Side-chain requirements of a minibinder for an aldehyde-activating protein

The target was an aldehyde-activating protein from Alphaproteobacteria.

Target sequence: MTKMHTASCKCGRVSFEIELDSYNVGICHCSDCQKISGSHFANIYHKDEIKFQGAEFITVYDSSDWAKRAFCGVCGSNLYYKFKQAEGYSLAAGLFDDQRDFTLQTQLFVDKKPAYLNIANVTEDMTEAEIRAKYNF

Starting binder sequence: QSREEKLRRALRALIELAREALREEDPKERMERFFQIAMMFEAAMSDPASRGLEDLAEEVVRLLREVAR

Backbone model:
Amino acid sequence: MTKMHTASCKCGRVSFEIELDSYNVGICHCSDCQKISGSHFANIYHKDEIKFQGAEFITVYDSSDWAKRAFCGVCGSNLYYKFKQAEGYSLAAGLFDDQRDFTLQTQLFVDKKPAYLNIANVTEDMTEAEIRAKYNF
Amino acid sequence: QSREEKLRRALRALIELAREALREEDPKERMERFFQIAMMFEAAMSDPASRGLEDLAEEVVRLLREVAR
Repeated sequence: MTKMHTASCKCGRVSFEIELDSYNVGICHCSDCQKISGSHFANIYHKDEIKFQGAEFITVYDSSDWAKRAFCGVCGSNLYYKFKQAEGYSLAAGLFDDQRDFTLQTQLFVDKKPAYLNIANVTEDMTEAEIRAKYNF
Repeated sequence: QSREEKLRRALRALIELAREALREEDPKERMERFFQIAMMFEAAMSDPASRGLEDLAEEVVRLLREVAR
């Protein structure tokens, strides 16, 4: 049985409660994530729809035809990235009150990681160059 | 090679990654792969040179929906 996890934005206006199927945290270093998050985007996936308390305070940024991102319109806390044609969310890991079971498993766009940052965890990493090498293009 | 040609090859690679993810039997690993592919896809489609690559983009989207099912 999974346990309930509570999460909220900094000001508390947006909050939610969910069961997490996975405690795997991913980090994305792409330039869009850096601009949105102020640094890398550390995220945890949730497969189901979420009932947000204070949903009227959520500002949605329609980032492309395929994806949207959201933040609290009052305090600016980053909330999620969402692929529009799937039910799941990539939730900002920092929203959760209890992160003790979270583990950093993967990093995306490691070649875009700024030089001032080193992450000591052993992770599975993906770069554009690694994709090209794997598929010979 | 042109930026469009590089993006075309990247989208084809994402299609193959999505097909591999569909064959992943562990639901946690499959959804982690879904996420990686979706974020790489978003980054690729933010490049203006992706205009004209809609057929490939639609295939990535179709496969991602299947992975997430």

All structures and effects on binding were computed, not measured.

With K28V/F41L in place in the first round, the binder was predicted to far outperform the starting baseline. On helix 2, K28 had rested against target S22, whereas valine only grazed target D21, S22 and Y45. Leucine at 41 kept the contact with target W66 but gave up F83. The pose shifted, and binder E32 gained a hydrogen bond to target S22. Smaller side chains may have let the helix settle better, although neither mutation was tested alone. Both were carried forward.

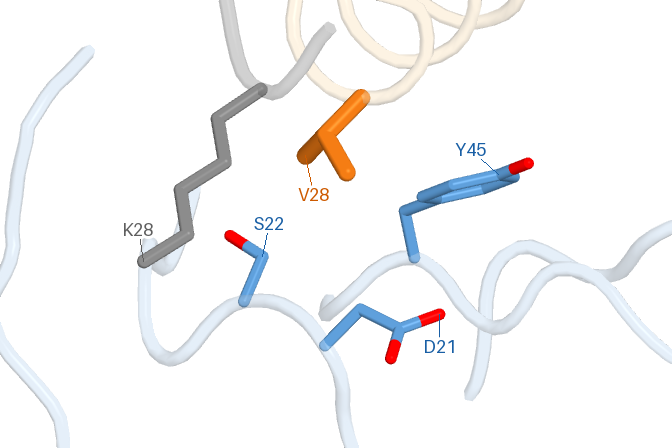
K28V beside target D21, S22 and Y45, with the old side chain in gray, the new one in orange and target residues in blue. Throughout, dashed lines are the polar contacts of just the one model drawn; a bond that most other predictions lack is treated as absent in the text.

In round 2, L7N moved predicted binding upward. This helix 1 leucine had made no steady target contact, and asparagine merely brushed target E128. The benefit was perhaps indirect, since binder A10 now met target E128 and binder R33 formed a salt bridge with target E124. L7N joined the baseline.

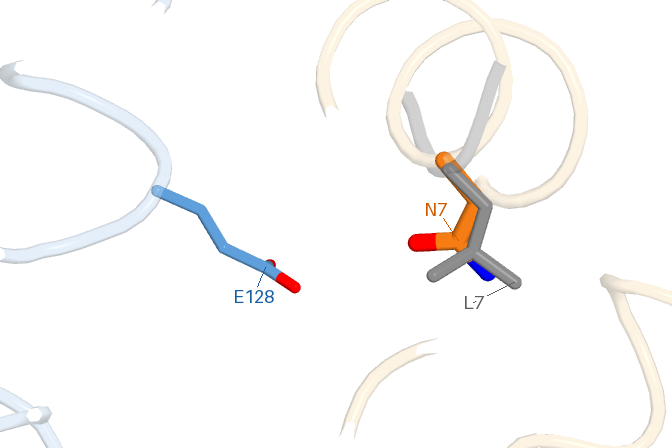
L7N beside target E128.

The R12A/A44I variant of round 3 looked like a better binder than the baseline in the predictions. Alanine on helix 1 still touched target F137, suggesting that the long arginine was dispensable. On helix 2, the larger isoleucine turned a marginal contact with target E128 into firmer packing. Either could have been responsible, and both were retained.

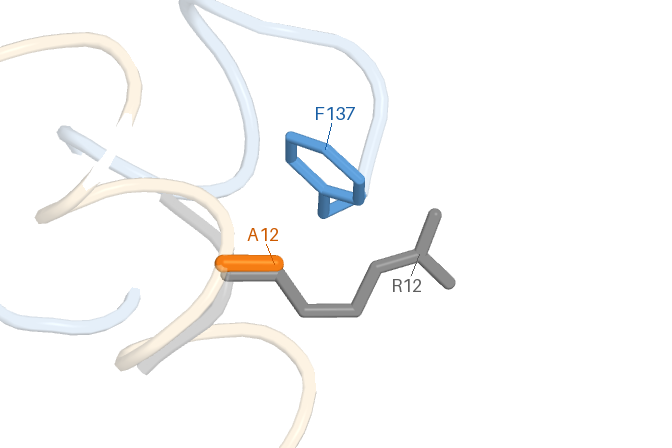
R12A beside target F137.

With Q36N introduced in round 4, predicted affinity fell sharply. Asparagine on helix 2 kept glutamine's contact with target L108 and added a hydrogen bond to target Y45, but helix 1 lost contacts with target I131, R132 and F137. Accommodating the shorter amide may have disturbed that neighboring helix. Q36 was kept.

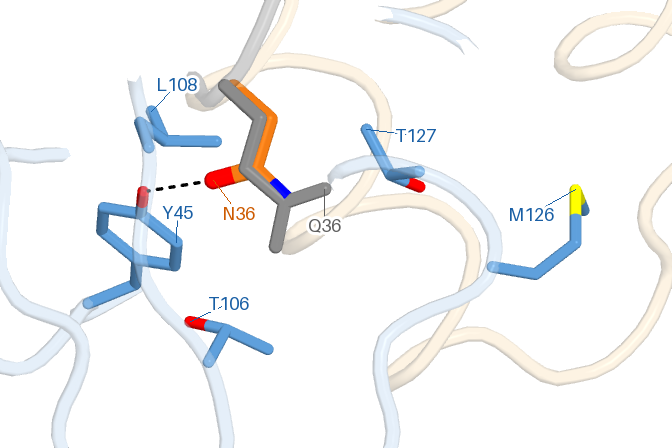
Q36N among target Y45, T106 and L108.

Carrying E16S/Q36D in round 5, the binder was predicted to fall far short of the baseline. Serine on helix 1 preserved the contact with target Y135. Aspartate, like asparagine before it, hydrogen-bonded to target Y45 while helix 1 contacts were lost, suggesting that position 36 needed glutamine's length.

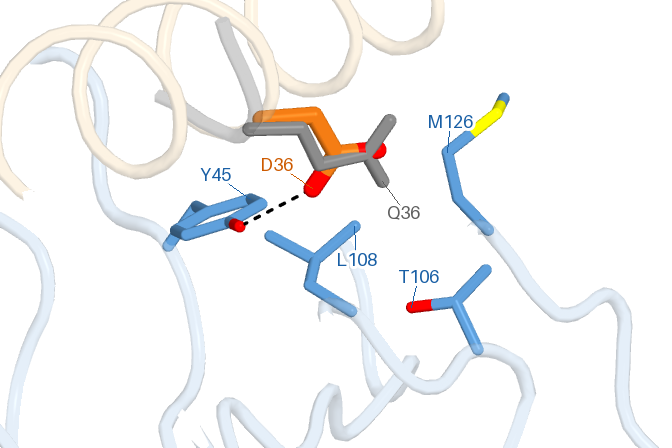
Q36D among target Y45, T106 and L108.

For A12V/L17I in round 6, the direction of computed binding was steeply downward. Valine lost the contact that alanine had made with target F137, while isoleucine remained against target Y135. Both new residues branch close to the backbone, which may have suited helix 1 poorly, and neither was kept.

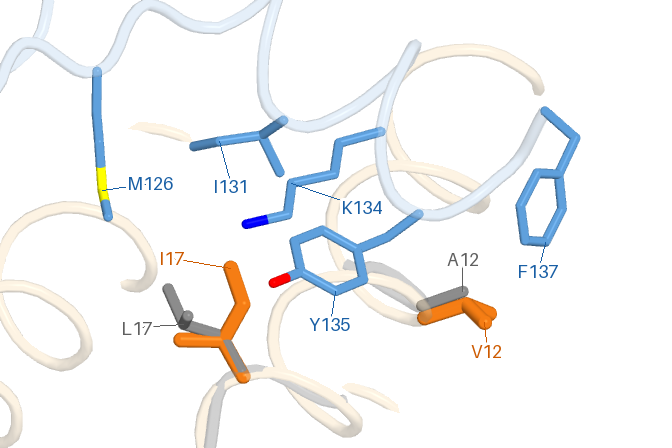
L17I and A12V with target I131, Y135 and F137.

As modelled in round 7, V28E/F35Y looked like a much worse binder than the baseline. Glutamate replaced a lightly touching valine with a negative charge beside target D21, probably causing repulsion. Binder F35, on helix 2, had lain against target Y45, Y81, G88, Y89 and S90. Tyrosine lost G88 and S90, perhaps for lack of room for its hydroxyl. The pair was set aside.

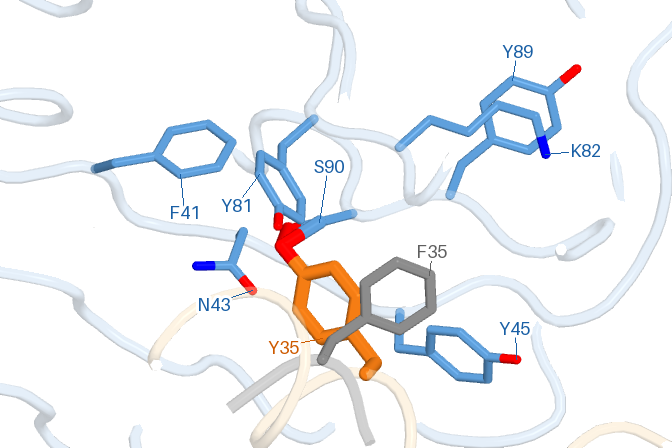
F35Y among target Y45, Y81, Y89 and S90.

When V28E/E42M was introduced in round 8, expected affinity dropped far below the baseline. The variant could not be placed reliably on the target, so only the old contacts offered clues. Binder E42, on helix 2, had hydrogen-bonded to target S63 and Y81 and formed a salt bridge with R69. Methionine could not replace these interactions, and binder E28 may again have repelled target D21.

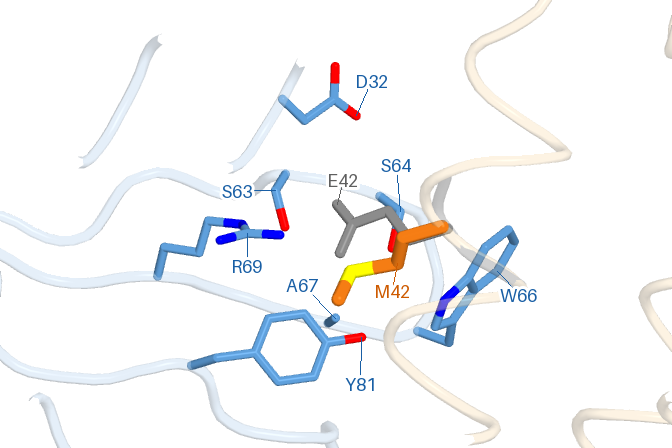
E42M, laid onto the baseline pose, with target S63, R69 and Y81.

With L17K/L41P in place in round 9, the binder was predicted to underperform the baseline severely. Again no dependable pose emerged. The leucines had covered target Y135 and W66, respectively. Lysine brought charge to a hydrophobic contact, and proline probably distorted helix 2, but their effects could not be separated.

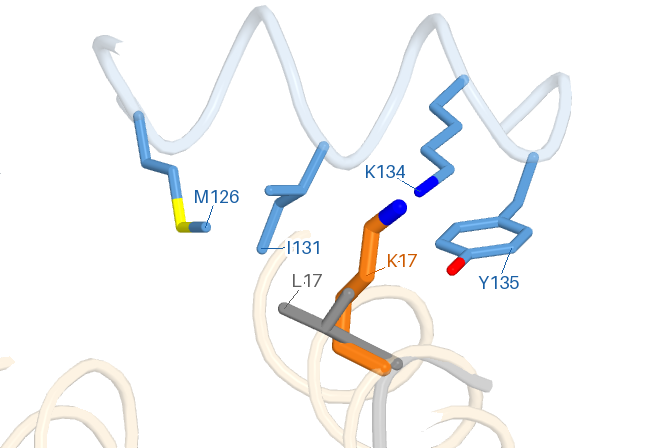
L17K, laid onto the baseline pose, with target I131, K134 and Y135.

In round 10, A13I/L41F sent predicted binding strongly downward. On helix 1, isoleucine added target Y135 to alanine's contacts with I131 and F137, but binder R9 and A10 lost target R132, as though the extra bulk had displaced them. Phenylalanine at 41 met target W66 just as leucine had. Both mutations were discarded.

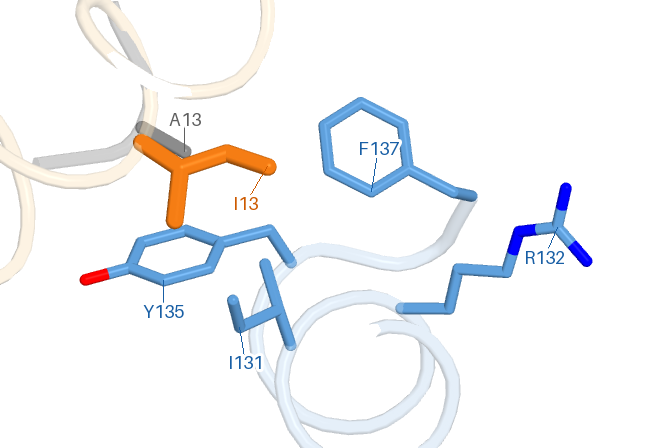
A13I among target I131, R132, Y135 and F137.

The E42P variant of round 11 appeared far weaker than the baseline in the predictions. Proline touched target A67 but forfeited the polar bonds to target S63, R69 and Y81, and binder F35 and A38 lost their packing against Y81. This single mutation supported the importance of the glutamate, although proline may also have strained the helix.

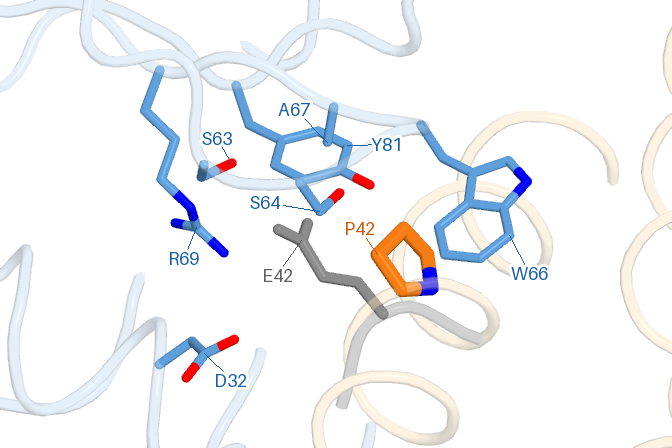
E42P among target S63, A67, R69 and Y81.

With A10W/V61D introduced in round 12, computed affinity fell steeply. Alanine on helix 1 had fitted against target E128 and R132, whereas tryptophan left R132 and reached F109, T127 and I131, possibly displacing binder L14 from I131. On helix 3, aspartate stayed against target W66 but put a charge where valine had offered a nonpolar surface. The baseline was unchanged.

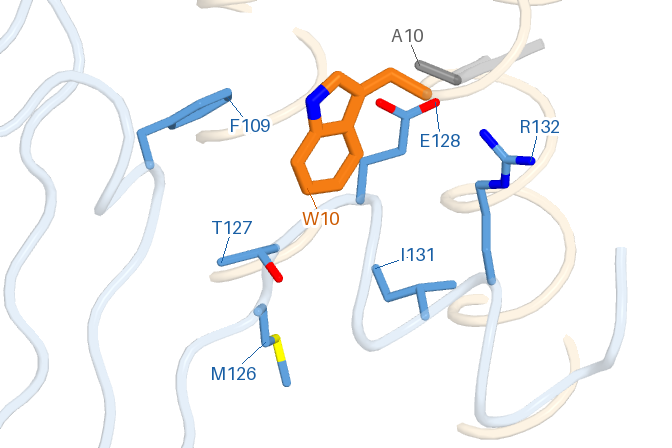
A10W among target F109, T127, E128 and I131.

Bearing K6R/L14S in round 13, the binder was expected to perform much worse than the baseline. Both sites lay on helix 1. Lysine had rested on target R132, while arginine only skimmed target E128. Serine lost leucine's hydrophobic contact with target I131, and binder R33 lost its salt bridge to target E124. Either mutation could have loosened this side of the interface.

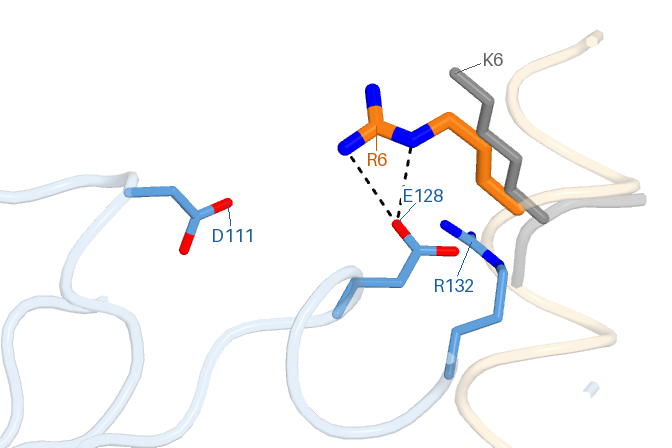
K6R with target D111, E128 and R132.

For M31Q/A43G in round 14, predicted binding ran far below the baseline. On helix 2, glutamine kept methionine's contact with target Y45 and added K47. Glycine scarcely reached target C30 and F109, which alanine had covered, and neighboring binder E42 lost its packing against target S63, S64 and W66. The missing methyl group and a more flexible helix offered a plausible, though unisolated, explanation.

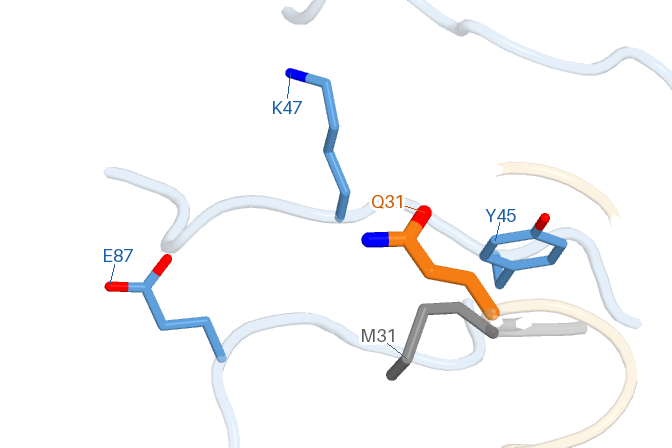
M31Q with target Y45, K47 and E87.

The E20Q variant of round 15 looked like a worse binder than the baseline when modelled. Glutamate on helix 1 had formed a salt bridge with target K134 and a hydrogen bond to Y135. Glutamine, similar in size but neutral, held no lasting contact, which implied that the charge mattered. E20 was retained.

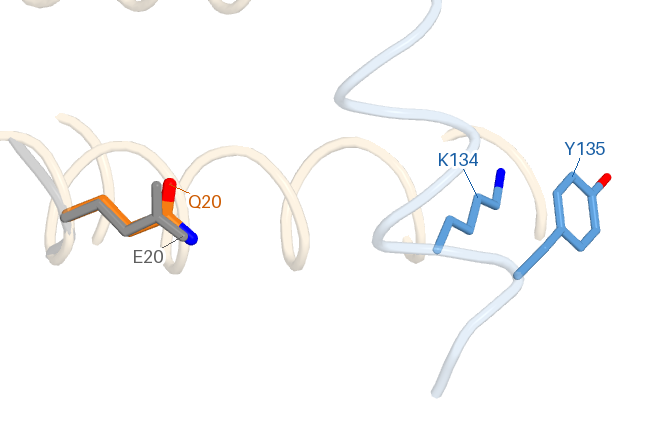
E20Q beside target K134 and Y135.

With E32F introduced in round 16, predicted affinity fell markedly. The helix 2 glutamate had hydrogen-bonded to target S22 and N24 and lain against Y45. Phenylalanine, unable to form those bonds, met target T106 instead, which apparently did not compensate. It was not carried forward.

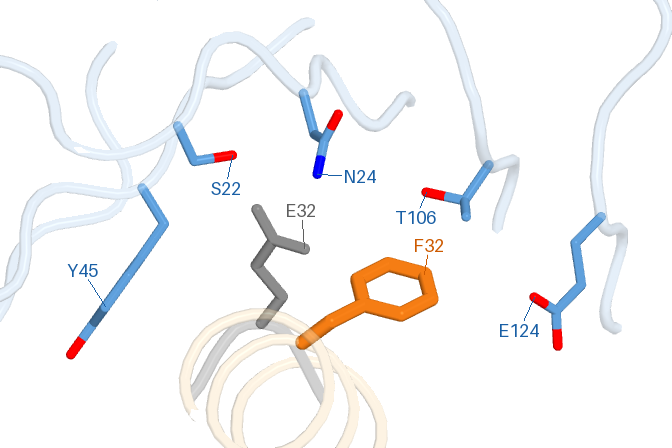
E32F among target S22, N24, Y45 and T106.

The best design overall was that of round 3, carrying L7N/R12A/K28V/F41L/A44I. It was predicted to bind far better than the starting sequence, with a confidently modelled interface.

Final binder sequence: QSREEKNRRALAALIELAREALREEDPVERMERFFQIAMMLEAIMSDPASRGLEDLAEEVVRLLREVAR

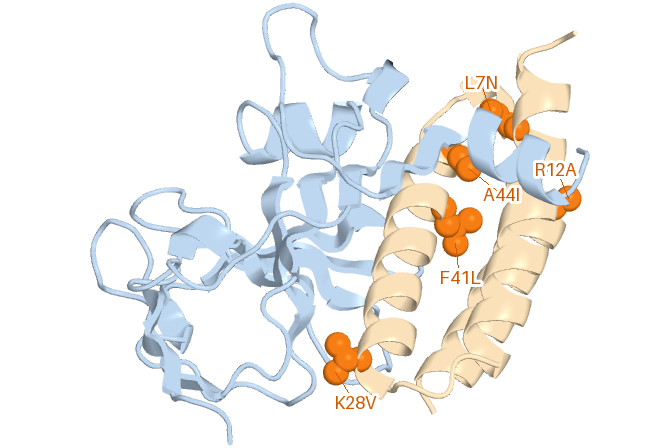
The final complex, with the target in pale blue, the binder in pale orange and side chains differing from the start as orange spheres.

Taken together, the predictions favored an interface centered on binder helix 2. It called for phenylalanine at 35 against target Y45, Y81 and G88 to S90, the full length of glutamine at 36 beside target L108, and glutamates at 32, for target S22 and N24, and at 42, for target S63, R69 and Y81. Paired mutations suggested, less directly, valine at 28, leucine at 41 against target W66, alanine at 43 and isoleucine at 44.

On helix 1, the predictions favored a negative charge at 20 facing target K134, and asparagine over leucine at 7. Paired mutations also pointed to alanines at 10, 12 and 13, leucines at 14 and 17 against target I131 and Y135, and a nonpolar residue at 61 on helix 3. The features to avoid were proline or glycine within helix 2, an acid beside target D21, charges at hydrophobic contacts and extra bulk where helix 1 lay close to the target. A new local contact was no assurance of better predicted binding when established contacts were lost elsewhere.